# An antibody Fv against DndE

The target was the DNA sulfur modification protein DndE, from Pseudomonadota: MERVKLTSTARNQLATIKRRTGIEHNNAICRHALCISLANPSVPPDENFAFAGGLEIDWRTLTGGQDDLYTNLLIVRLLSEGKRVSEDAIRQAFLQHVHRGLSYLVSRREEDLLAELASTLAHTV

The starting heavy and light variable domains were: VH: DVQLQESGPSLVKPSQTLSLTCSVTGDSKTYDEWSWIRKFPGNRLEYMGYVLRFDLTIYNPSLKSRISITRDTSKNQYYLDLNSVTTEDTATYYCANNDLEYWGQGTLVTVSA VL: DIVLTQSPATLSVTPGNSVSLSCRASQSVGNNLHWYQQKSHESPRLLIKYASTLLSGIPSRFRGRGRGTRFRLSINSVETEDFGMYFCQQDYIQLATFGGGTKLEIK

Predicted starting complex, target first:
Amino acid sequence: MERVKLTSTARNQLATIKRRTGIEHNNAICRHALCISLANPSVPPDENFAFAGGLEIDWRTLTGGQDDLYTNLLIVRLLSEGKRVSEDAIRQAFLQHVHRGLSYLVSRREEDLLAELASTLAHTV
Amino acid sequence: DVQLQESGPSLVKPSQTLSLTCSVTGDSKTYDEWSWIRKFPGNRLEYMGYVLRFDLTIYNPSLKSRISITRDTSKNQYYLDLNSVTTEDTATYYCANNDLEYWGQGTLVTVSA
Amino acid sequence: DIVLTQSPATLSVTPGNSVSLSCRASQSVGNNLHWYQQKSHESPRLLIKYASTLLSGIPSRFRGRGRGTRFRLSINSVETEDFGMYFCQQDYIQLATFGGGTKLEIK
Repeated sequence: MERVKLTSTARNQLATIKRRTGIEHNNAICRHALCISLANPSVPPDENFAFAGGLEIDWRTLTGGQDDLYTNLLIVRLLSEGKRVSEDAIRQAFLQHVHRGLSYLVSRREEDLLAELASTLAHTV
Repeated sequence: DVQLQESGPSLVKPSQTLSLTCSVTGDSKTYDEWSWIRKFPGNRLEYMGYVLRFDLTIYNPSLKSRISITRDTSKNQYYLDLNSVTTEDTATYYCANNDLEYWGQGTLVTVSA
Repeated sequence: DIVLTQSPATLSVTPGNSVSLSCRASQSVGNNLHWYQQKSHESPRLLIKYASTLLSGIPSRFRGRGRGTRFRLSINSVETEDFGMYFCQQDYIQLATFGGGTKLEIK
């Protein structure tokens, strides 16, 4: 998996989160959103994603150089759900989880959002 | 593009181990997951199993006591071993990526005395 | 295991006519249903992925529809190069499975 696409909705959600938090980089917010969604035991909804007007990001850029870590998190999640693992399946799991995570973050109150993102950044440093 | 080619014996005796090699060339750096599929006489396709990164494997339960899929990433080669074959294992064997988009040309393996 | 049942087993058609092939899954696979063409002595060729997405280089006369347990492949105005075997394949659960195939032959 070399490049990933995000929807226009996700692009707008990222802009909102950046404005509320002052975090400068889409990739850091995407990593947090991904981890929040992966920690949620419910299976994210099966959606058809439309990418017109969205973003395209190198996987290595999105993961902050931790390609294997994040790819392996998605693989473990698929295996735990009894799902098949393939490049397309990993890519679809990424889309489902990152979009669910971004929707969660956007729905948080501003003070709660800053606290949650600060906690995650402290663990990743 | 990725290119796959199966190699190995075309004739195997019953009770022996069928051993096949899949050689992968071209732009394969994005594909860490590889599958083996076979087609029986009569056009029935059977998914045999796949290997993931770190040598994790998923096998068809009907084969799991007999099948082994392994890899050598330094050679870009992927291996199928099928133990204790019978004439019912006569088929054309394919390797493919796990998305089943890129397939080898296939190799016919006949199991007979 | 998810069983895929394809019908009809054989479909005879005159070139220029349109056909529709059916695939039924024993349980829901969402849109994780893919269509392959295999001609004699060739490897399977992926035509349509995720029920309806046509792969690059596949003629627009091919069309896929469906979700859940019922899927169809349509070929508008069949051409002579279209004759051969057609398989559906699901990859929703860990083990992928194939349908039994439909043979498209000249009438």

The site centered on the target's G82–S86 loop, flanked by helical stretches at D68–L79 and E87–Q92. Antibody residues are labeled heavy or light and numbered sequentially along each chain. All structures and changes in binding came from computation, not experiment.

## Around the target's central loop

Heavy N98R altered a CDR-H3 asparagine that lay against target R84 and S86 and hydrogen-bonded with R84 and the V85 backbone. The variant underperformed the starting design in silico. No reliable pose emerged, perhaps because a long, positively charged side chain fitted poorly beside R84.

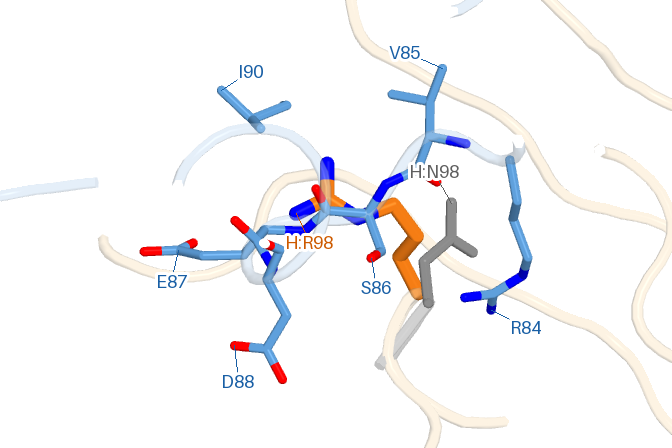
Heavy N98R laid onto the earlier pose near target R84–D88 and I90, with the old side chain gray, the new one orange and target residues blue. Throughout, dashed lines are the polar contacts of just the one model drawn; the text counts only contacts that most of the models share.

Light K49H + Y92Q replaced a framework lysine salt-bridged to target D88 and a CDR-L3 tyrosine resting against target K83. The calculation disfavored the pair. It could not place the antibody with confidence, and either substitution might have been responsible.

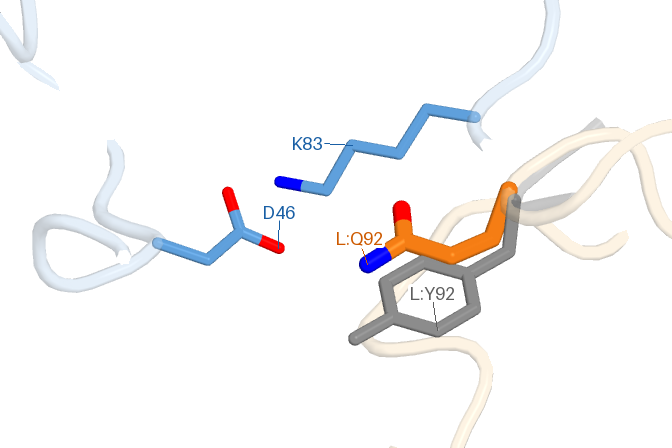
Light Y92Q with target D46 and K83.

Heavy Y50F removed the hydroxyl from a CDR-H2 tyrosine that lay against target R84 and hydrogen-bonded to the V85 backbone. This variant was disfavored by the calculation. Its pose was uncertain, but since phenylalanine keeps the ring, the missing hydrogen bond was the likely cause.

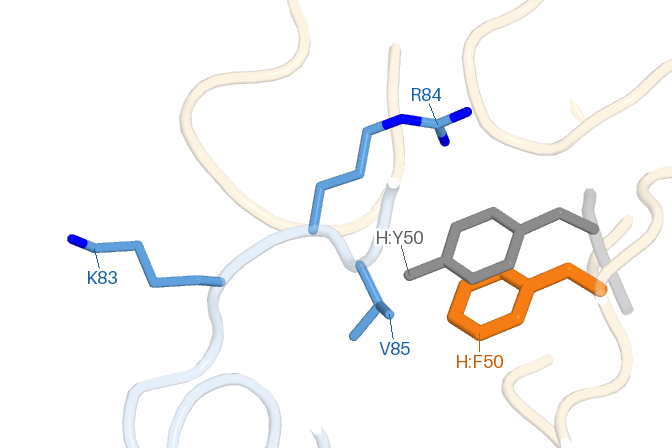
Heavy Y50F with target K83, R84 and V85.

Light K49I + Y92F put hydrophobic residues at the positions touching target D88 and K83, respectively. It underperformed in silico, with no dependable pose. Like histidine, isoleucine lacks lysine's full charge, but the accompanying mutation again prevented assigning the loss to light K49.

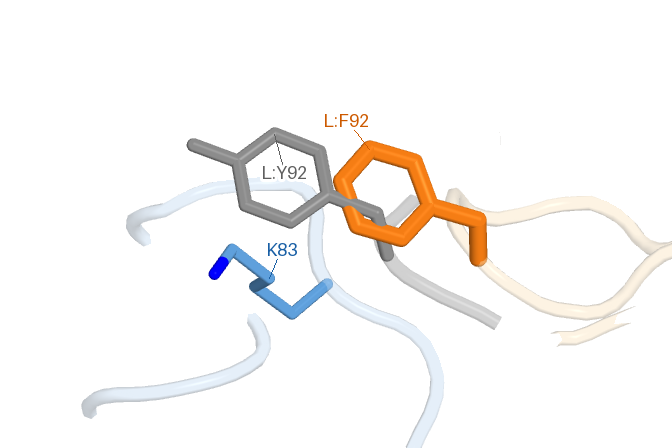
Light Y92F with target K83.

Heavy L52F enlarged a CDR-H2 leucine that touched target V85. It outperformed the starting design in silico by a wide margin and became the running best. The ring reached target V85, S86 and I90, probably covering this largely hydrophobic patch more fully. The pose also shifted: heavy E33 formed a salt bridge with target R84, and heavy R53 left target D68 and I75 to pair with E87. Meanwhile, heavy N98 lost its backbone hydrogen bond to R84, and heavy D32 came near the similarly charged E87.

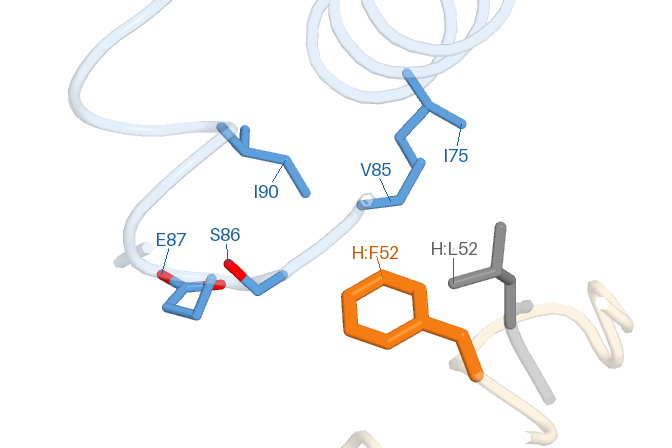
Heavy L52F with target I75, V85, S86, E87 and I90.

Light I93R changed a CDR-L3 isoleucine that only grazed target G82, K83 and R84. The calculation was indifferent, so the mutation was not kept. Arginine hydrogen-bonded to the target's E81 backbone and made a main-chain bond with R84. Such bonds may merely have replaced bonds to water.

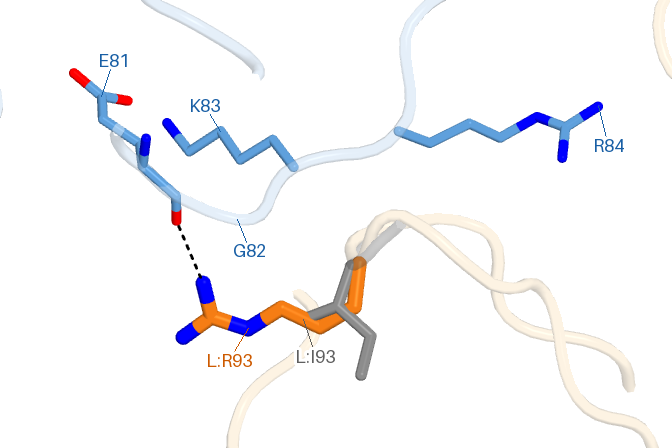
Light I93R with target E81, G82, K83 and R84.

## CDR-H2 and its neighbors

Heavy Y50W put a larger ring in place of the tyrosine contacting target R84 and V85. The calculation strongly disfavored it and found no trustworthy pose. Tryptophan is bulkier and holds its hydrogen-bond donor elsewhere, so it probably could not reproduce tyrosine's fit.

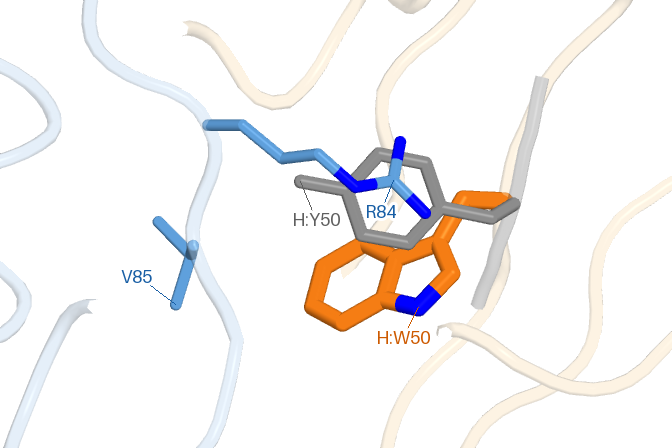
Heavy Y50W laid onto the earlier pose, with target R84 and V85.

Heavy F54N + light D91E changed a phenylalanine lying along target D68, N72 and I75 and an aspartate touching target R84. Together they underperformed the running best in silico. Glutamate formed a salt bridge with R84, but asparagine only brushed N72, and light Y50 lost contact with target D88. Lost packing may have outweighed the new charge pair, although neither mutation was tested alone.

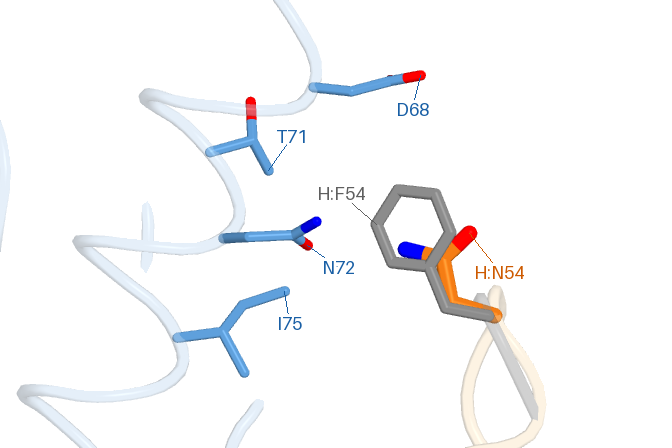
Heavy F54N with target D68, T71, N72 and I75.

Heavy Y50T put a short, hydroxyl-bearing side chain at the position facing target R84 and V85. It underperformed heavily in silico. Threonine made no lasting contact and the pose moved, bringing CDR-H2 against target I75, V76 and L79 while heavy E33 and Y47 lost their bonds to R84. Taken together, the substitutions suggested that this position needed both tyrosine's ring and its precisely placed hydroxyl.

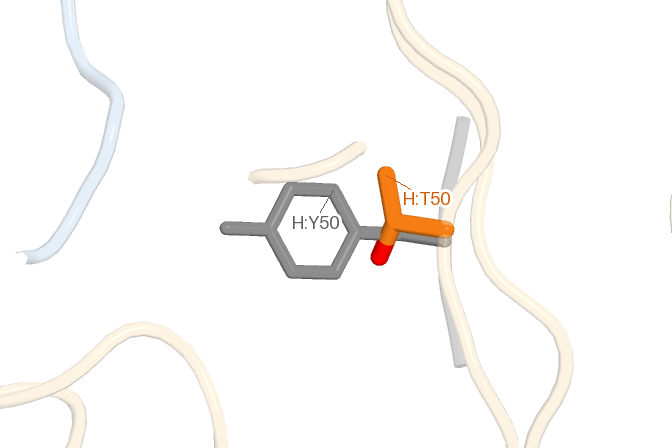
Heavy Y50T with the old binder laid onto the new pose, and no target residue near enough to draw.

## The helix beyond the loop

Heavy D99G removed a CDR-H3 aspartate that, in the running best, sat close to the negatively charged target D88. The variant was neither favored nor disfavored and was set aside. Glycine made no persistent contact, while heavy Y47 gained packing against target R84 and heavy R53 against T71. Any repulsion relieved may have been small, or offset by glycine's flexibility.

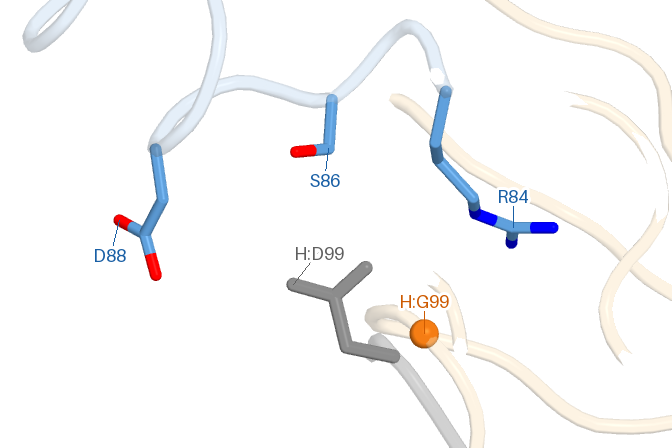
Heavy D99G with target R84, S86 and D88.

Light Y50H + Q94I replaced a CDR-L2 tyrosine that touched and hydrogen-bonded to target D88, and a CDR-L3 glutamine contacting target L79, G82 and K83. The pair came out level with the running best in silico and was not kept. Histidine still touched D88, without the hydrogen bond, and isoleucine retained only the main-chain bond to G82. A restored salt bridge from light K49 to D88 may have compensated.

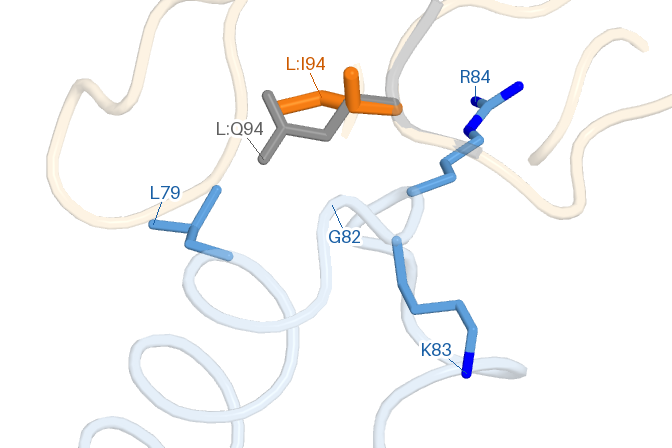
Light Q94I with target L79, G82, K83 and R84.

Light N32W enlarged a CDR-L1 asparagine that had no consistent contact with the target. The calculation favored this variant, making it the running best. Tryptophan settled against target D88, A89 and Q92, although light Q94 lost its hydrogen bond to the L79 backbone. The broad ring probably covered helix surface that asparagine could not reach.

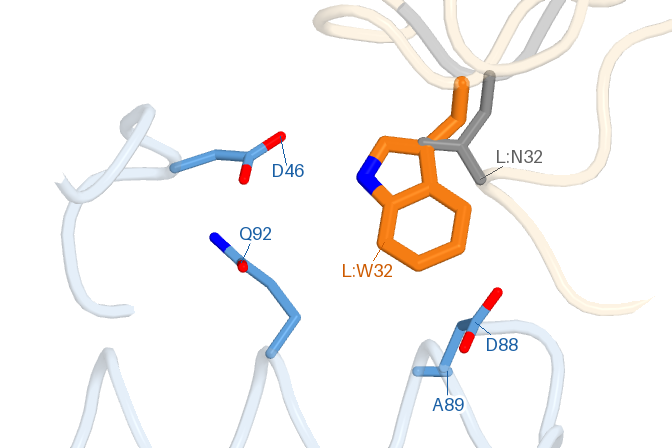
Light N32W with target D46, D88, A89 and Q92.

## CDR-H3 and CDR-L3 at the loop

Heavy N98H + light D91S changed an asparagine that by then had no stable target contact and the aspartate touching target R84. The combination outperformed the running best in silico and replaced it. Histidine lay against target R84 and S86, hydrogen-bonding with R84 and the V85 backbone, whereas serine only skimmed R84. Light Q94 gained contacts with K83 and R84. Heavy E33 lost its salt bridge, but heavy D32 and D99 no longer sat near target acids. Compact and mostly neutral, histidine plausibly suited this spot better than arginine, though the credit could not be divided between the two mutations.

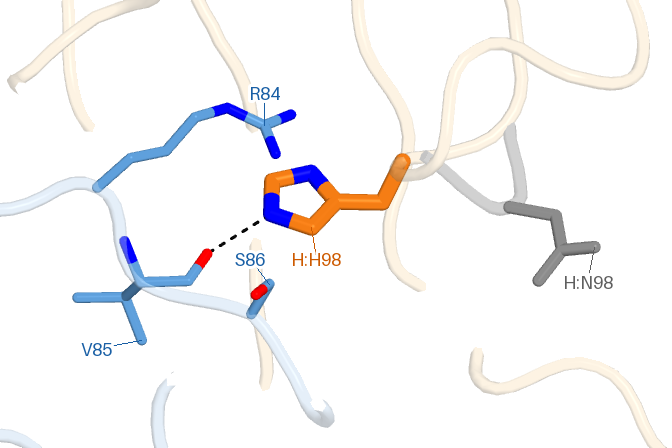
Heavy N98H with the old binder laid onto the new pose, beside target R84, V85 and S86.

Light Y92L + I93R replaced the tyrosine that touched and hydrogen-bonded to target K83, and the isoleucine at the edge of target G82–R84. The calculation showed no real preference, and the running best stood. Leucine kept the K83 packing and a main-chain bond to R84 but lost the hydrogen bond to K83. Arginine bonded to the E81 and G82 backbones while light Q94 lost contacts with G82 and K83, suggesting an even trade.

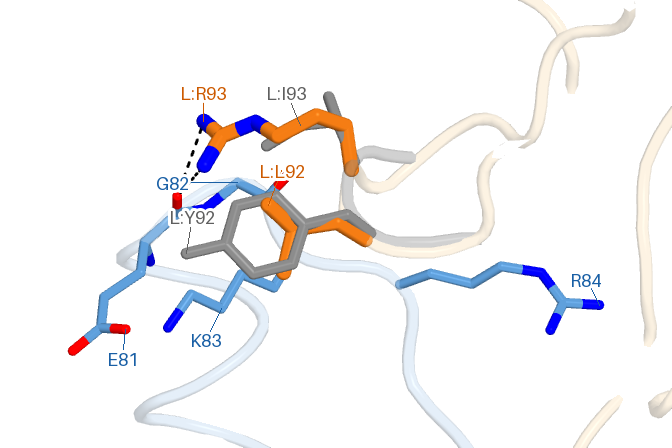
Light Y92L + I93R with target E81, G82, K83 and R84.

Light Y92L alone changed the same tyrosine beside target K83. It roughly matched the running best in silico and was not adopted. Leucine again preserved the packing and the main-chain bond to R84, so the hydrogen bond to K83 appeared dispensable in this background.

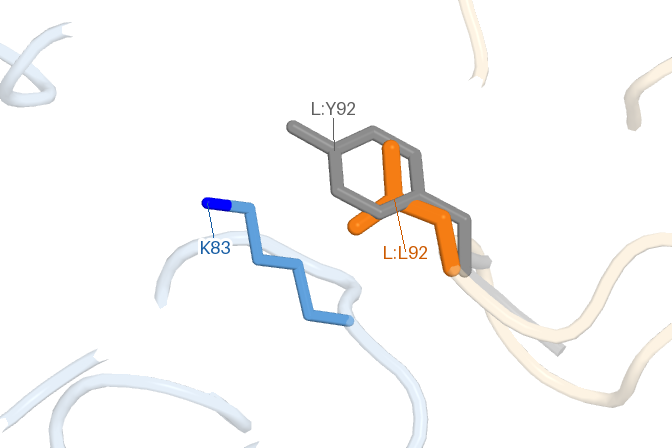
Light Y92L with target K83.

## What the target wants

The best design carried heavy L52F + N98H and light N32W + D91S. It had a confidently modeled interface and far outperformed the starting design in silico.

Its sequences were: VH: DVQLQESGPSLVKPSQTLSLTCSVTGDSKTYDEWSWIRKFPGNRLEYMGYVFRFDLTIYNPSLKSRISITRDTSKNQYYLDLNSVTTEDTATYYCANHDLEYWGQGTLVTVSA VL: DIVLTQSPATLSVTPGNSVSLSCRASQSVGNWLHWYQQKSHESPRLLIKYASTLLSGIPSRFRGRGRGTRFRLSINSVETEDFGMYFCQQSYIQLATFGGGTKLEIK

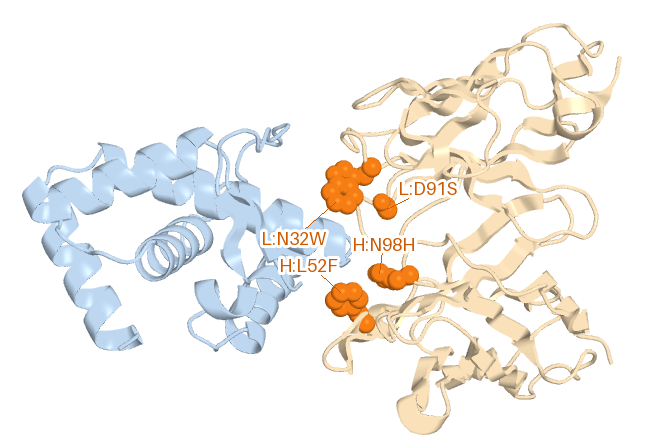
The final complex, with the target pale blue, the antibody pale orange and side chains differing from the start as orange spheres.

The predictions favor gripping target R84 and V85 with packing and well-placed hydrogen bonds: tyrosine at heavy 50, supported by heavy Y47, and histidine at heavy 98, tested only with serine at light 91. On either side they favor aromatic rings, with phenylalanine at heavy 52 against target I75, V85, S86 and I90, and tryptophan at light 32 against target D88, A89 and Q92. Heavy F54 along the D68–I75 helix is probably worth keeping, and CDR-L3 contributes main-chain bonds to target G82 and R84.

The predictions argue against replacing heavy Y50, against arginine at heavy 98 and, less certainly, against replacing light K49. They tolerate changes at light 92, light 93 and heavy 99, but extra polar contacts at the rim brought no clear gain in predicted binding.